Client: My target is a bacterial four helix bundle protein: MRNFRELKVWEKSHAFVLGVYRATRRFPDDERYGLTSQVRRSSASVPSNLAEGCGRRTDKDLAHFCDIAMGSACEAEYQLILAKDLEYIDIELHRKLEDQLLEIKRMLSSFTSAVRARSDQ

The starting binder is this nanobody: ELQLVESGGGLVQAGGSLTVSCAASGFTDIATLMGWSRQAPGKERELVAAITFFGRTDYADTVKGRFTISRDNAKNTLYLQMNSLKPEDTAMYYCAADWLLIDYEELDKADYWGQGTQVTVSG

Predicted complex (target, then binder):
Amino acid sequence: MRNFRELKVWEKSHAFVLGVYRATRRFPDDERYGLTSQVRRSSASVPSNLAEGCGRRTDKDLAHFCDIAMGSACEAEYQLILAKDLEYIDIELHRKLEDQLLEIKRMLSSFTSAVRARSDQ
Amino acid sequence: ELQLVESGGGLVQAGGSLTVSCAASGFTDIATLMGWSRQAPGKERELVAAITFFGRTDYADTVKGRFTISRDNAKNTLYLQMNSLKPEDTAMYYCAADWLLIDYEELDKADYWGQGTQVTVSG
Repeated sequence: MRNFRELKVWEKSHAFVLGVYRATRRFPDDERYGLTSQVRRSSASVPSNLAEGCGRRTDKDLAHFCDIAMGSACEAEYQLILAKDLEYIDIELHRKLEDQLLEIKRMLSSFTSAVRARSDQ
Repeated sequence: ELQLVESGGGLVQAGGSLTVSCAASGFTDIATLMGWSRQAPGKERELVAAITFFGRTDYADTVKGRFTISRDNAKNTLYLQMNSLKPEDTAMYYCAADWLLIDYEELDKADYWGQGTQVTVSG
């Protein structure tokens, strides 16, 4: 079993989740069970799926959870675009969150490819 | 209102020790990265040390083994313990913090900066 705390992509994705929680604090109250809940869930799913994959015994299972994490990252990406277009967050905050998320996606892709290469051996 | 205020600077003889601190006020969230940069007269600002919210630390090669960064989340305070000080450590020391960054090399892009505290090492 891997220690997910040693993964840079996990640490960066967790910091991103903290940023999403901070950013959504100012969303309108009527979004509490809507966009606020949705983007918090999708963002938290990224490091959560990495952690679950690290608890599995095979690299094939780990790669599967990395794929789920990537899907959650893409969902959060859309939800942040929507938050910007609804003016819940300004352009500068959106760009900062999006830059972090795009880096996370690149790191996920690279990590997943490495895990798959190992599992084919 | 989010503020970082450094303190603890002063004059110290070479070989001596000094602790500088940085108090954060108006912050309701834990900073994901905090750290110190320094700028000597006539020189570019340089990274000194950083610490993440998980306690991972990184240091400039020029201070490794002599400086120790730490943070007290309950007091919202960052510290830099400086031992075996040299005249080349003379600089204005700036506290920085960010809520998304986690990499030492990105500290110069942090959103929040203090006004600095002067450290002067004589001899």

How does it sit?

Consultant: All three CDR loops meet the target's helices. Numbering each chain sequentially, CDR1's D29 pairs with target R22 and R25, while CDR2 covers target W10, E11, H14, A15 and L18. CDR3 lays hydrophobic side chains against the helices and pairs its acids with target K8, K12 and K96. Every structure and outcome here reflects a computed view of the interface rather than a measurement. Each trial is compared with the parent, the best design so far.

Client: In your opinion, does F53L push predicted affinity up or down?

Consultant: Up, and it becomes the parent. In CDR2, F53 rests against target H14, A15 and L18, whereas leucine only grazes H14 and L18. The smaller side chain may let the loop settle more comfortably, but the contacts alone don't explain the gain.

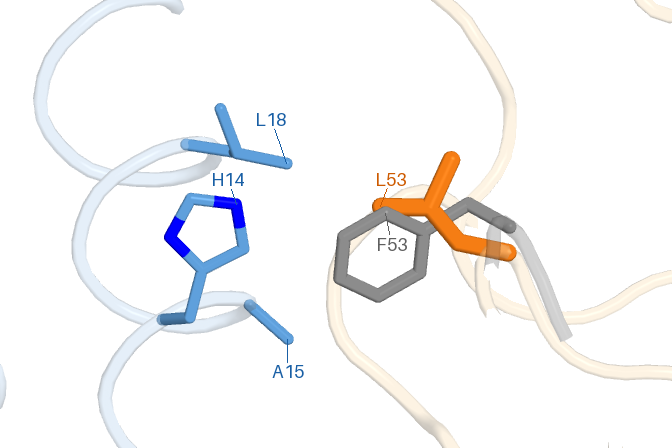
F53L is shown with the old side chain gray, the new one orange, and target H14, A15 and L18 blue. In every panel, a dashed line is a polar contact in that particular model; the description keeps to bonds found in a majority of the models.

Client: Is predicted binding diminished in the L101F variant?

Consultant: No, it is enhanced, and the mutation carries forward alongside F53L. This CDR3 leucine merely brushes target Q100, while phenylalanine lies against both K96 and Q100. Binder L100 also gains contact with target F16. The broad ring probably covers the carbon stems of the lysine and glutamine better.

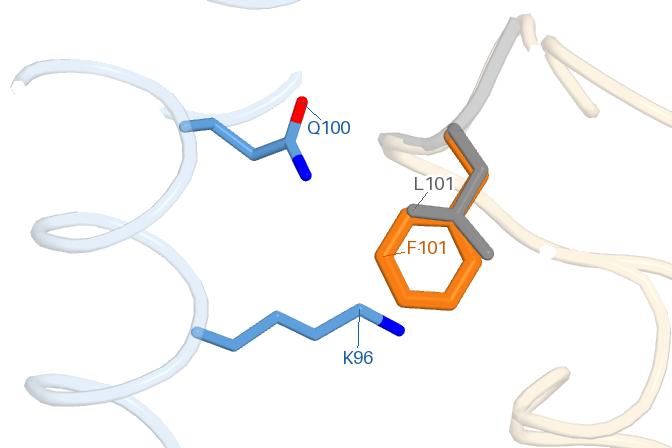
L101F is shown with target K96 and Q100.

Client: Can you determine whether modelled binding rises after T32L?

Consultant: It falls sharply. T32 in CDR1 sits against target A15, and with leucine the nanobody cannot be placed reliably. Room opposite that alanine may be limited.

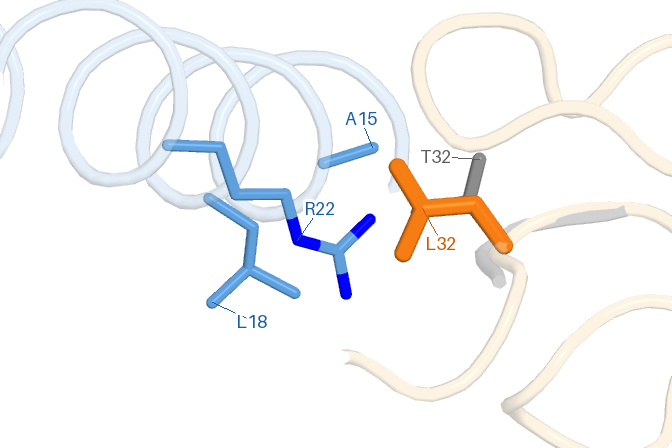
T32L appears beside target A15, L18 and R22.

Client: Which way does T32W push expected affinity?

Consultant: Far down. Threonine's fit against target A15 again gives way to an uncertain binding arrangement. Both replacements are larger and lack the hydroxyl, so either size or lost polarity could be responsible.

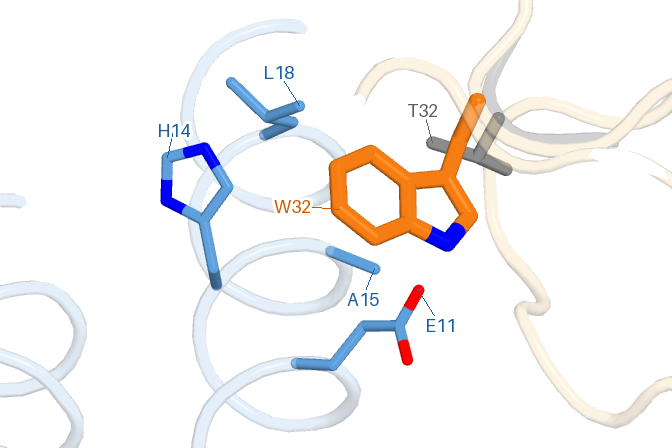
T32W appears with target E11, H14, A15 and L18.

Client: Does F101I diminish predicted binding?

Consultant: Yes, it does. The ring's contacts with target K96 and Q100 go, and isoleucine finds no lasting partner. Binder T52 gains contact with target E11, but binder L100 leaves target F16, and the parent's salt bridge from D98 to target K96 breaks. The ring seems to help position its CDR3 neighbours.

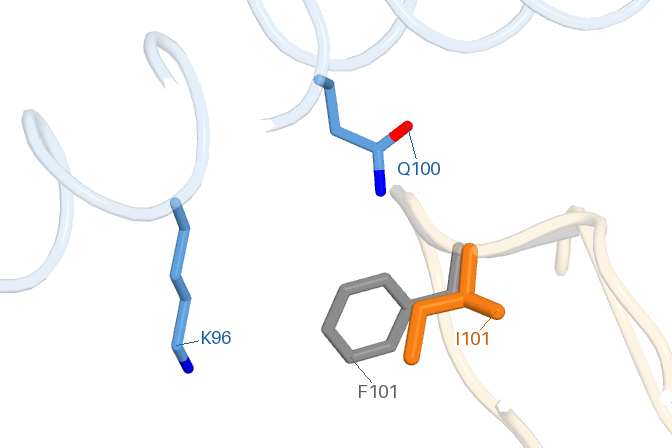
F101I is drawn with target K96 and Q100.

Client: Does computed binding rise after F101R?

Consultant: No, it falls. In place of the ring, arginine brings positive charge near target K96, probably repelling it. Binder D98 and L100 again lose target K96 and F16, respectively. Binder E106 is no longer near the like charge of target E103, but that apparently cannot compensate.

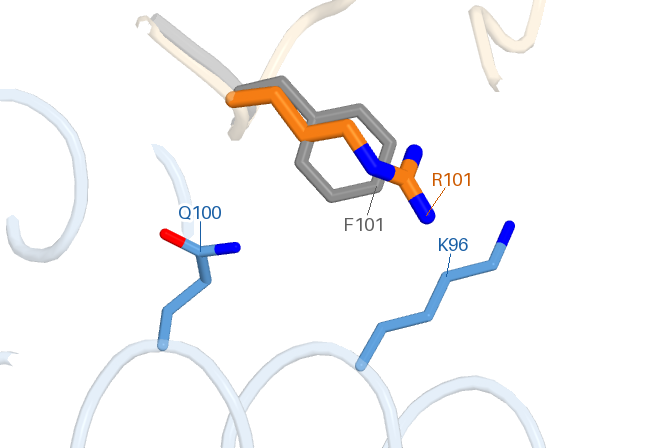
F101R is drawn with target K96 and Q100.

Client: I'd welcome your view on whether D111S moves predicted affinity up or down.

Consultant: Down, by a lot. D111 in CDR3 forms a salt bridge with target K96. Serine still hydrogen bonds to that lysine, which suggests the negative charge is what matters.

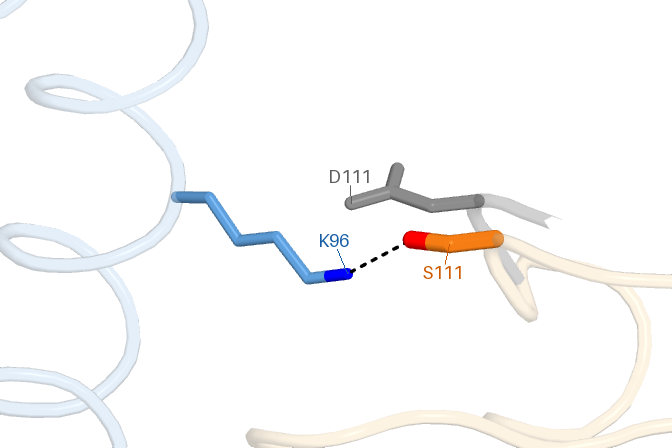
D111S is shown beside target K96.

Client: Is modelled binding diminished with L53P?

Consultant: Yes, greatly. Leucine's light touch on target L18 disappears, as do binder D29's salt bridge to target R22 and binder L100's contact with target F16. Proline restricts the backbone, so it may reshape CDR2 and shift the whole nanobody.

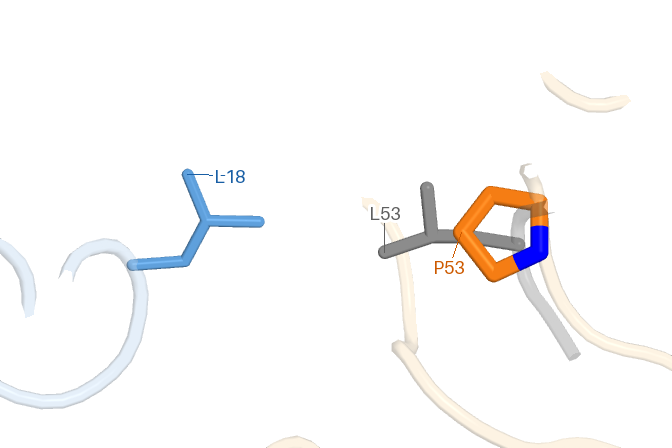
L53P is shown beside target L18.

Client: Tell me whether expected binding rises after I102W.

Consultant: No, it drops steeply. I102 in CDR3 nestles among target K8, E11 and K12, presumably against their carbon stems. Tryptophan leaves the complex poorly defined, perhaps because it is too bulky for that space.

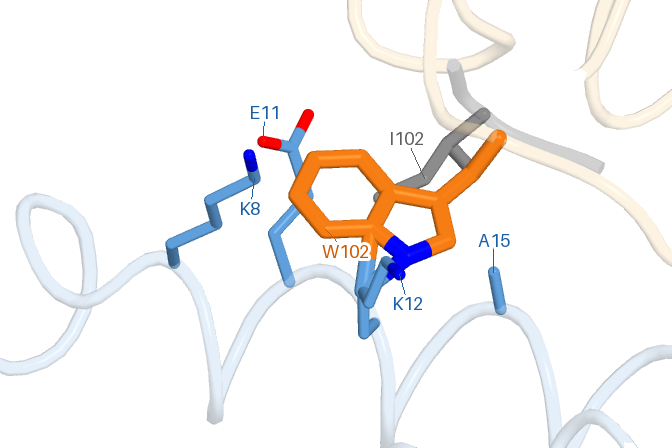
I102W appears with target K8, E11, K12 and A15.

Client: Would you expect D98Q to send affinity up or down?

Consultant: Far down, by the prediction. D98 in CDR3 pairs with target K96, and with glutamine no dependable pose emerges. A longer, neutral amide is probably a poor substitute in that salt bridge.

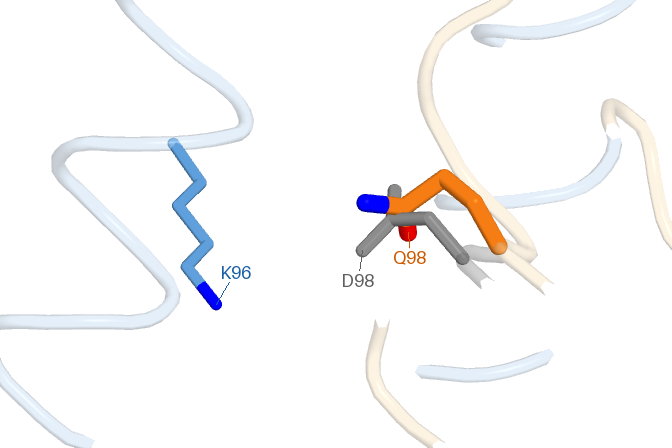
D98Q appears beside target K96.

Client: Is predicted binding weaker in the F101S variant?

Consultant: Yes, much weaker. Without the ring against target K96 and Q100, the nanobody's placement becomes uncertain. Small, polar serine likely offers too little surface to replace it.

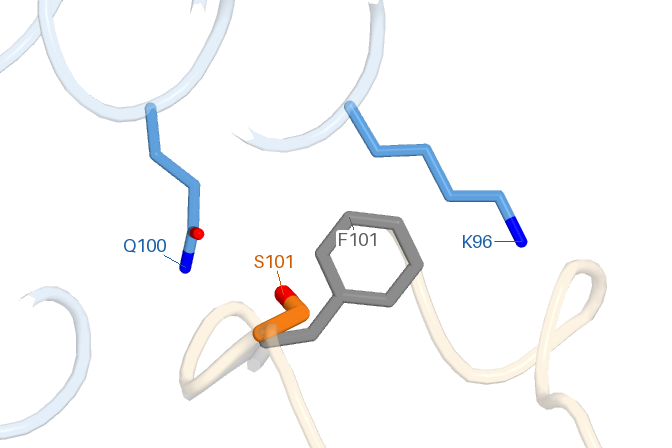
F101S is shown with target K96 and Q100.

Client: Does modelled binding rise with I102E?

Consultant: No, it falls a long way. Isoleucine's partners, target K8 and K12, might seem to invite an acid, yet glutamate yields no convincing complex. Target E11 is there too and could repel it, and the site probably needs nonpolar contact.

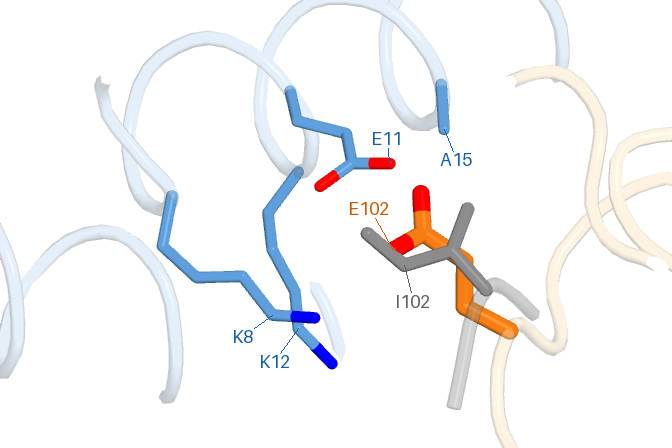
I102E is shown with target K8, E11, K12 and A15.

Client: What about D98E: is computed affinity up or down?

Consultant: Down. Glutamate keeps the charge but loses the salt bridge to target K96. Binder F101 also loses that lysine and binder L100 loses target F16, although binder T52 picks up target E11. One extra methylene apparently upsets the geometry.

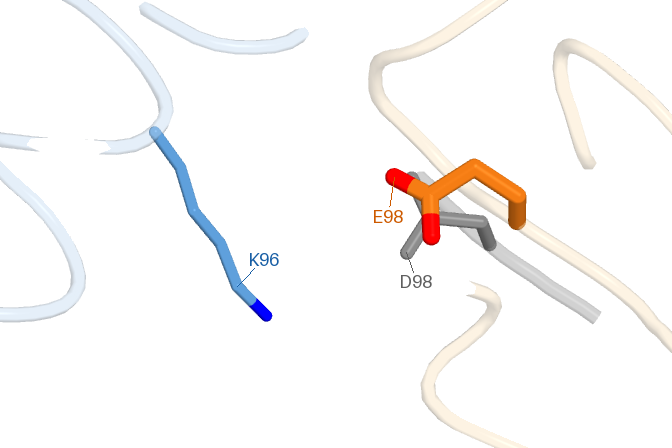
D98E is drawn beside target K96.

Client: Is binding predicted to diminish with D98W?

Consultant: Yes, severely. The aspartate that pairs with target K96 becomes a large, uncharged ring system, and no trustworthy arrangement remains. Lost charge and crowding could both contribute.

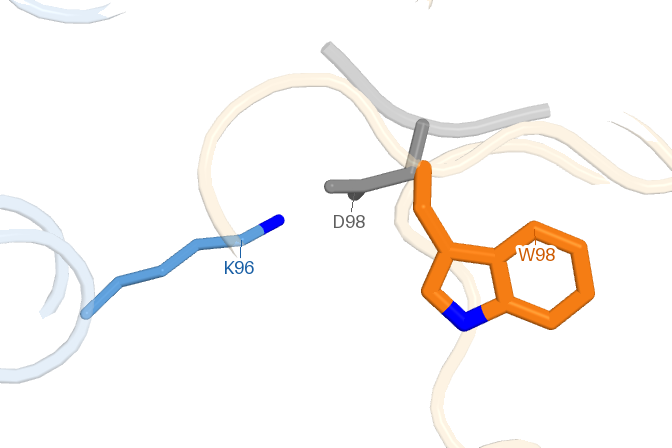
D98W is laid onto the parent's pose beside target K96.

Client: Can you say whether predicted binding rises after D103N?

Consultant: It falls heavily. D103 in CDR3 bridges to target K8 and K12, though it also lies near the like charge of target E103. Asparagine is similar in size but leaves the docking unresolved, suggesting that the attraction outweighs the repulsion.

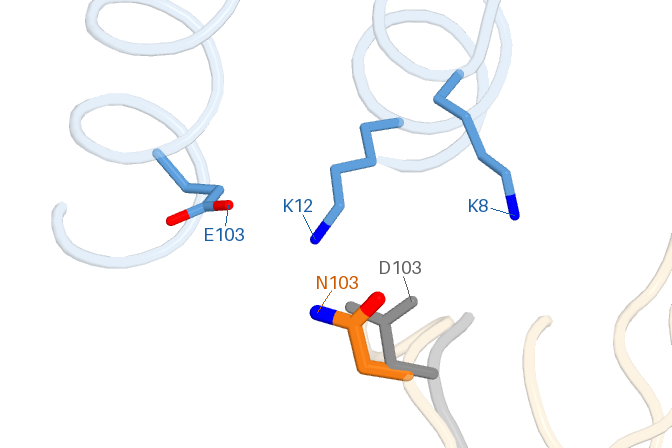
D103N appears with target K8, K12 and E103.

Client: In which direction does D98H move modelled affinity?

Consultant: Steeply down. Histidine cannot offer target K96 a negative charge, and the binding mode becomes unclear. Taken together, the mutations here suggest that both aspartate's charge and its short reach matter.

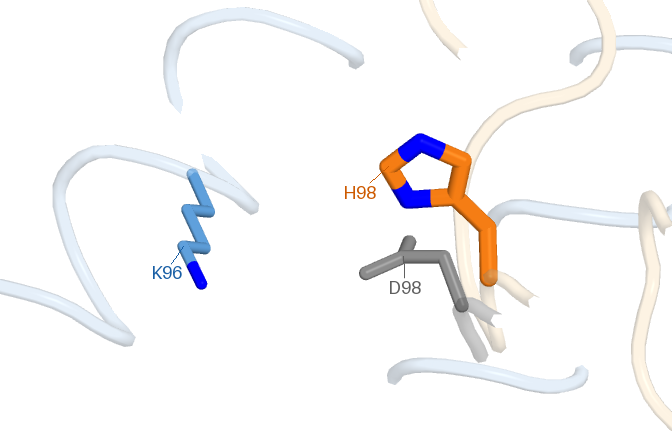
D98H appears beside target K96.

Client: Is predicted binding diminished in the W99F variant?

Consultant: No, it is greatly enhanced, and this becomes the parent. W99 in CDR3 touches target G19, R22, L93, K96 and L97, while phenylalanine keeps only R22. Those losses don't account for the gain, though a smaller ring may let the surrounding loop seat better.

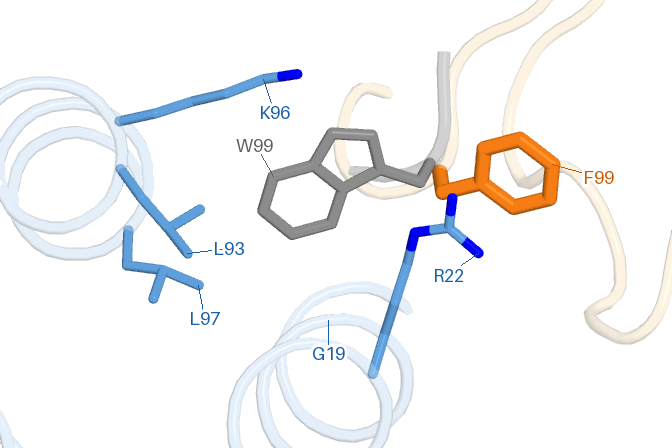
W99F is shown with target G19, R22, L93, K96 and L97.

Client: Which design comes out best overall?

Consultant: F53L+W99F+L101F, which ranks far above the start and has a confidently predicted interface. Its sequence is: ELQLVESGGGLVQAGGSLTVSCAASGFTDIATLMGWSRQAPGKERELVAAITLFGRTDYADTVKGRFTISRDNAKNTLYLQMNSLKPEDTAMYYCAADFLFIDYEELDKADYWGQGTQVTVSG

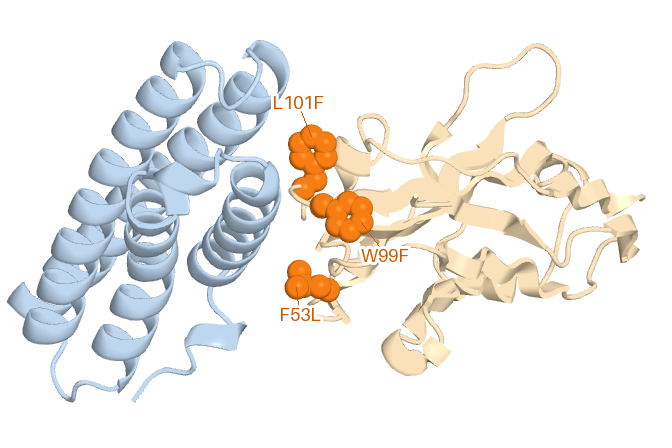
The final complex shows the target in pale blue and the binder in pale orange, with F53L+W99F+L101F as orange spheres.

Client: So what does this target want from a binder?

Consultant: The predictions favor well-sized hydrophobic side chains flanked by acids, mostly in CDR3. Binder F99 meets target R22, and binder L100 lies against target F16, K96, L97 and Q100. Of the residues tried, phenylalanine does best at binder 101, over target K96 and Q100, and isoleucine at binder 102, among target K8, E11 and K12. Aspartates are favored at binder 98 and 111, facing target K96, and at binder 103, facing target K8 and K12.

In the other loops, they favor a compact threonine at binder 32 and leucine at 53. Binder D29, R56 and E106 add salt bridges, F54 adds aromatic contact and Y112 a hydrogen bond, though these, like L100, are not varied in any trial.

The predictions argue against extra bulk at binder 32, 99 or 102, proline at 53, arginine or serine at 101, and an acid at 102. They also disfavor lengthening D98 or neutralizing D98, D103 or D111. Fit and charge placement appear to count for more than how many target residues a side chain touches.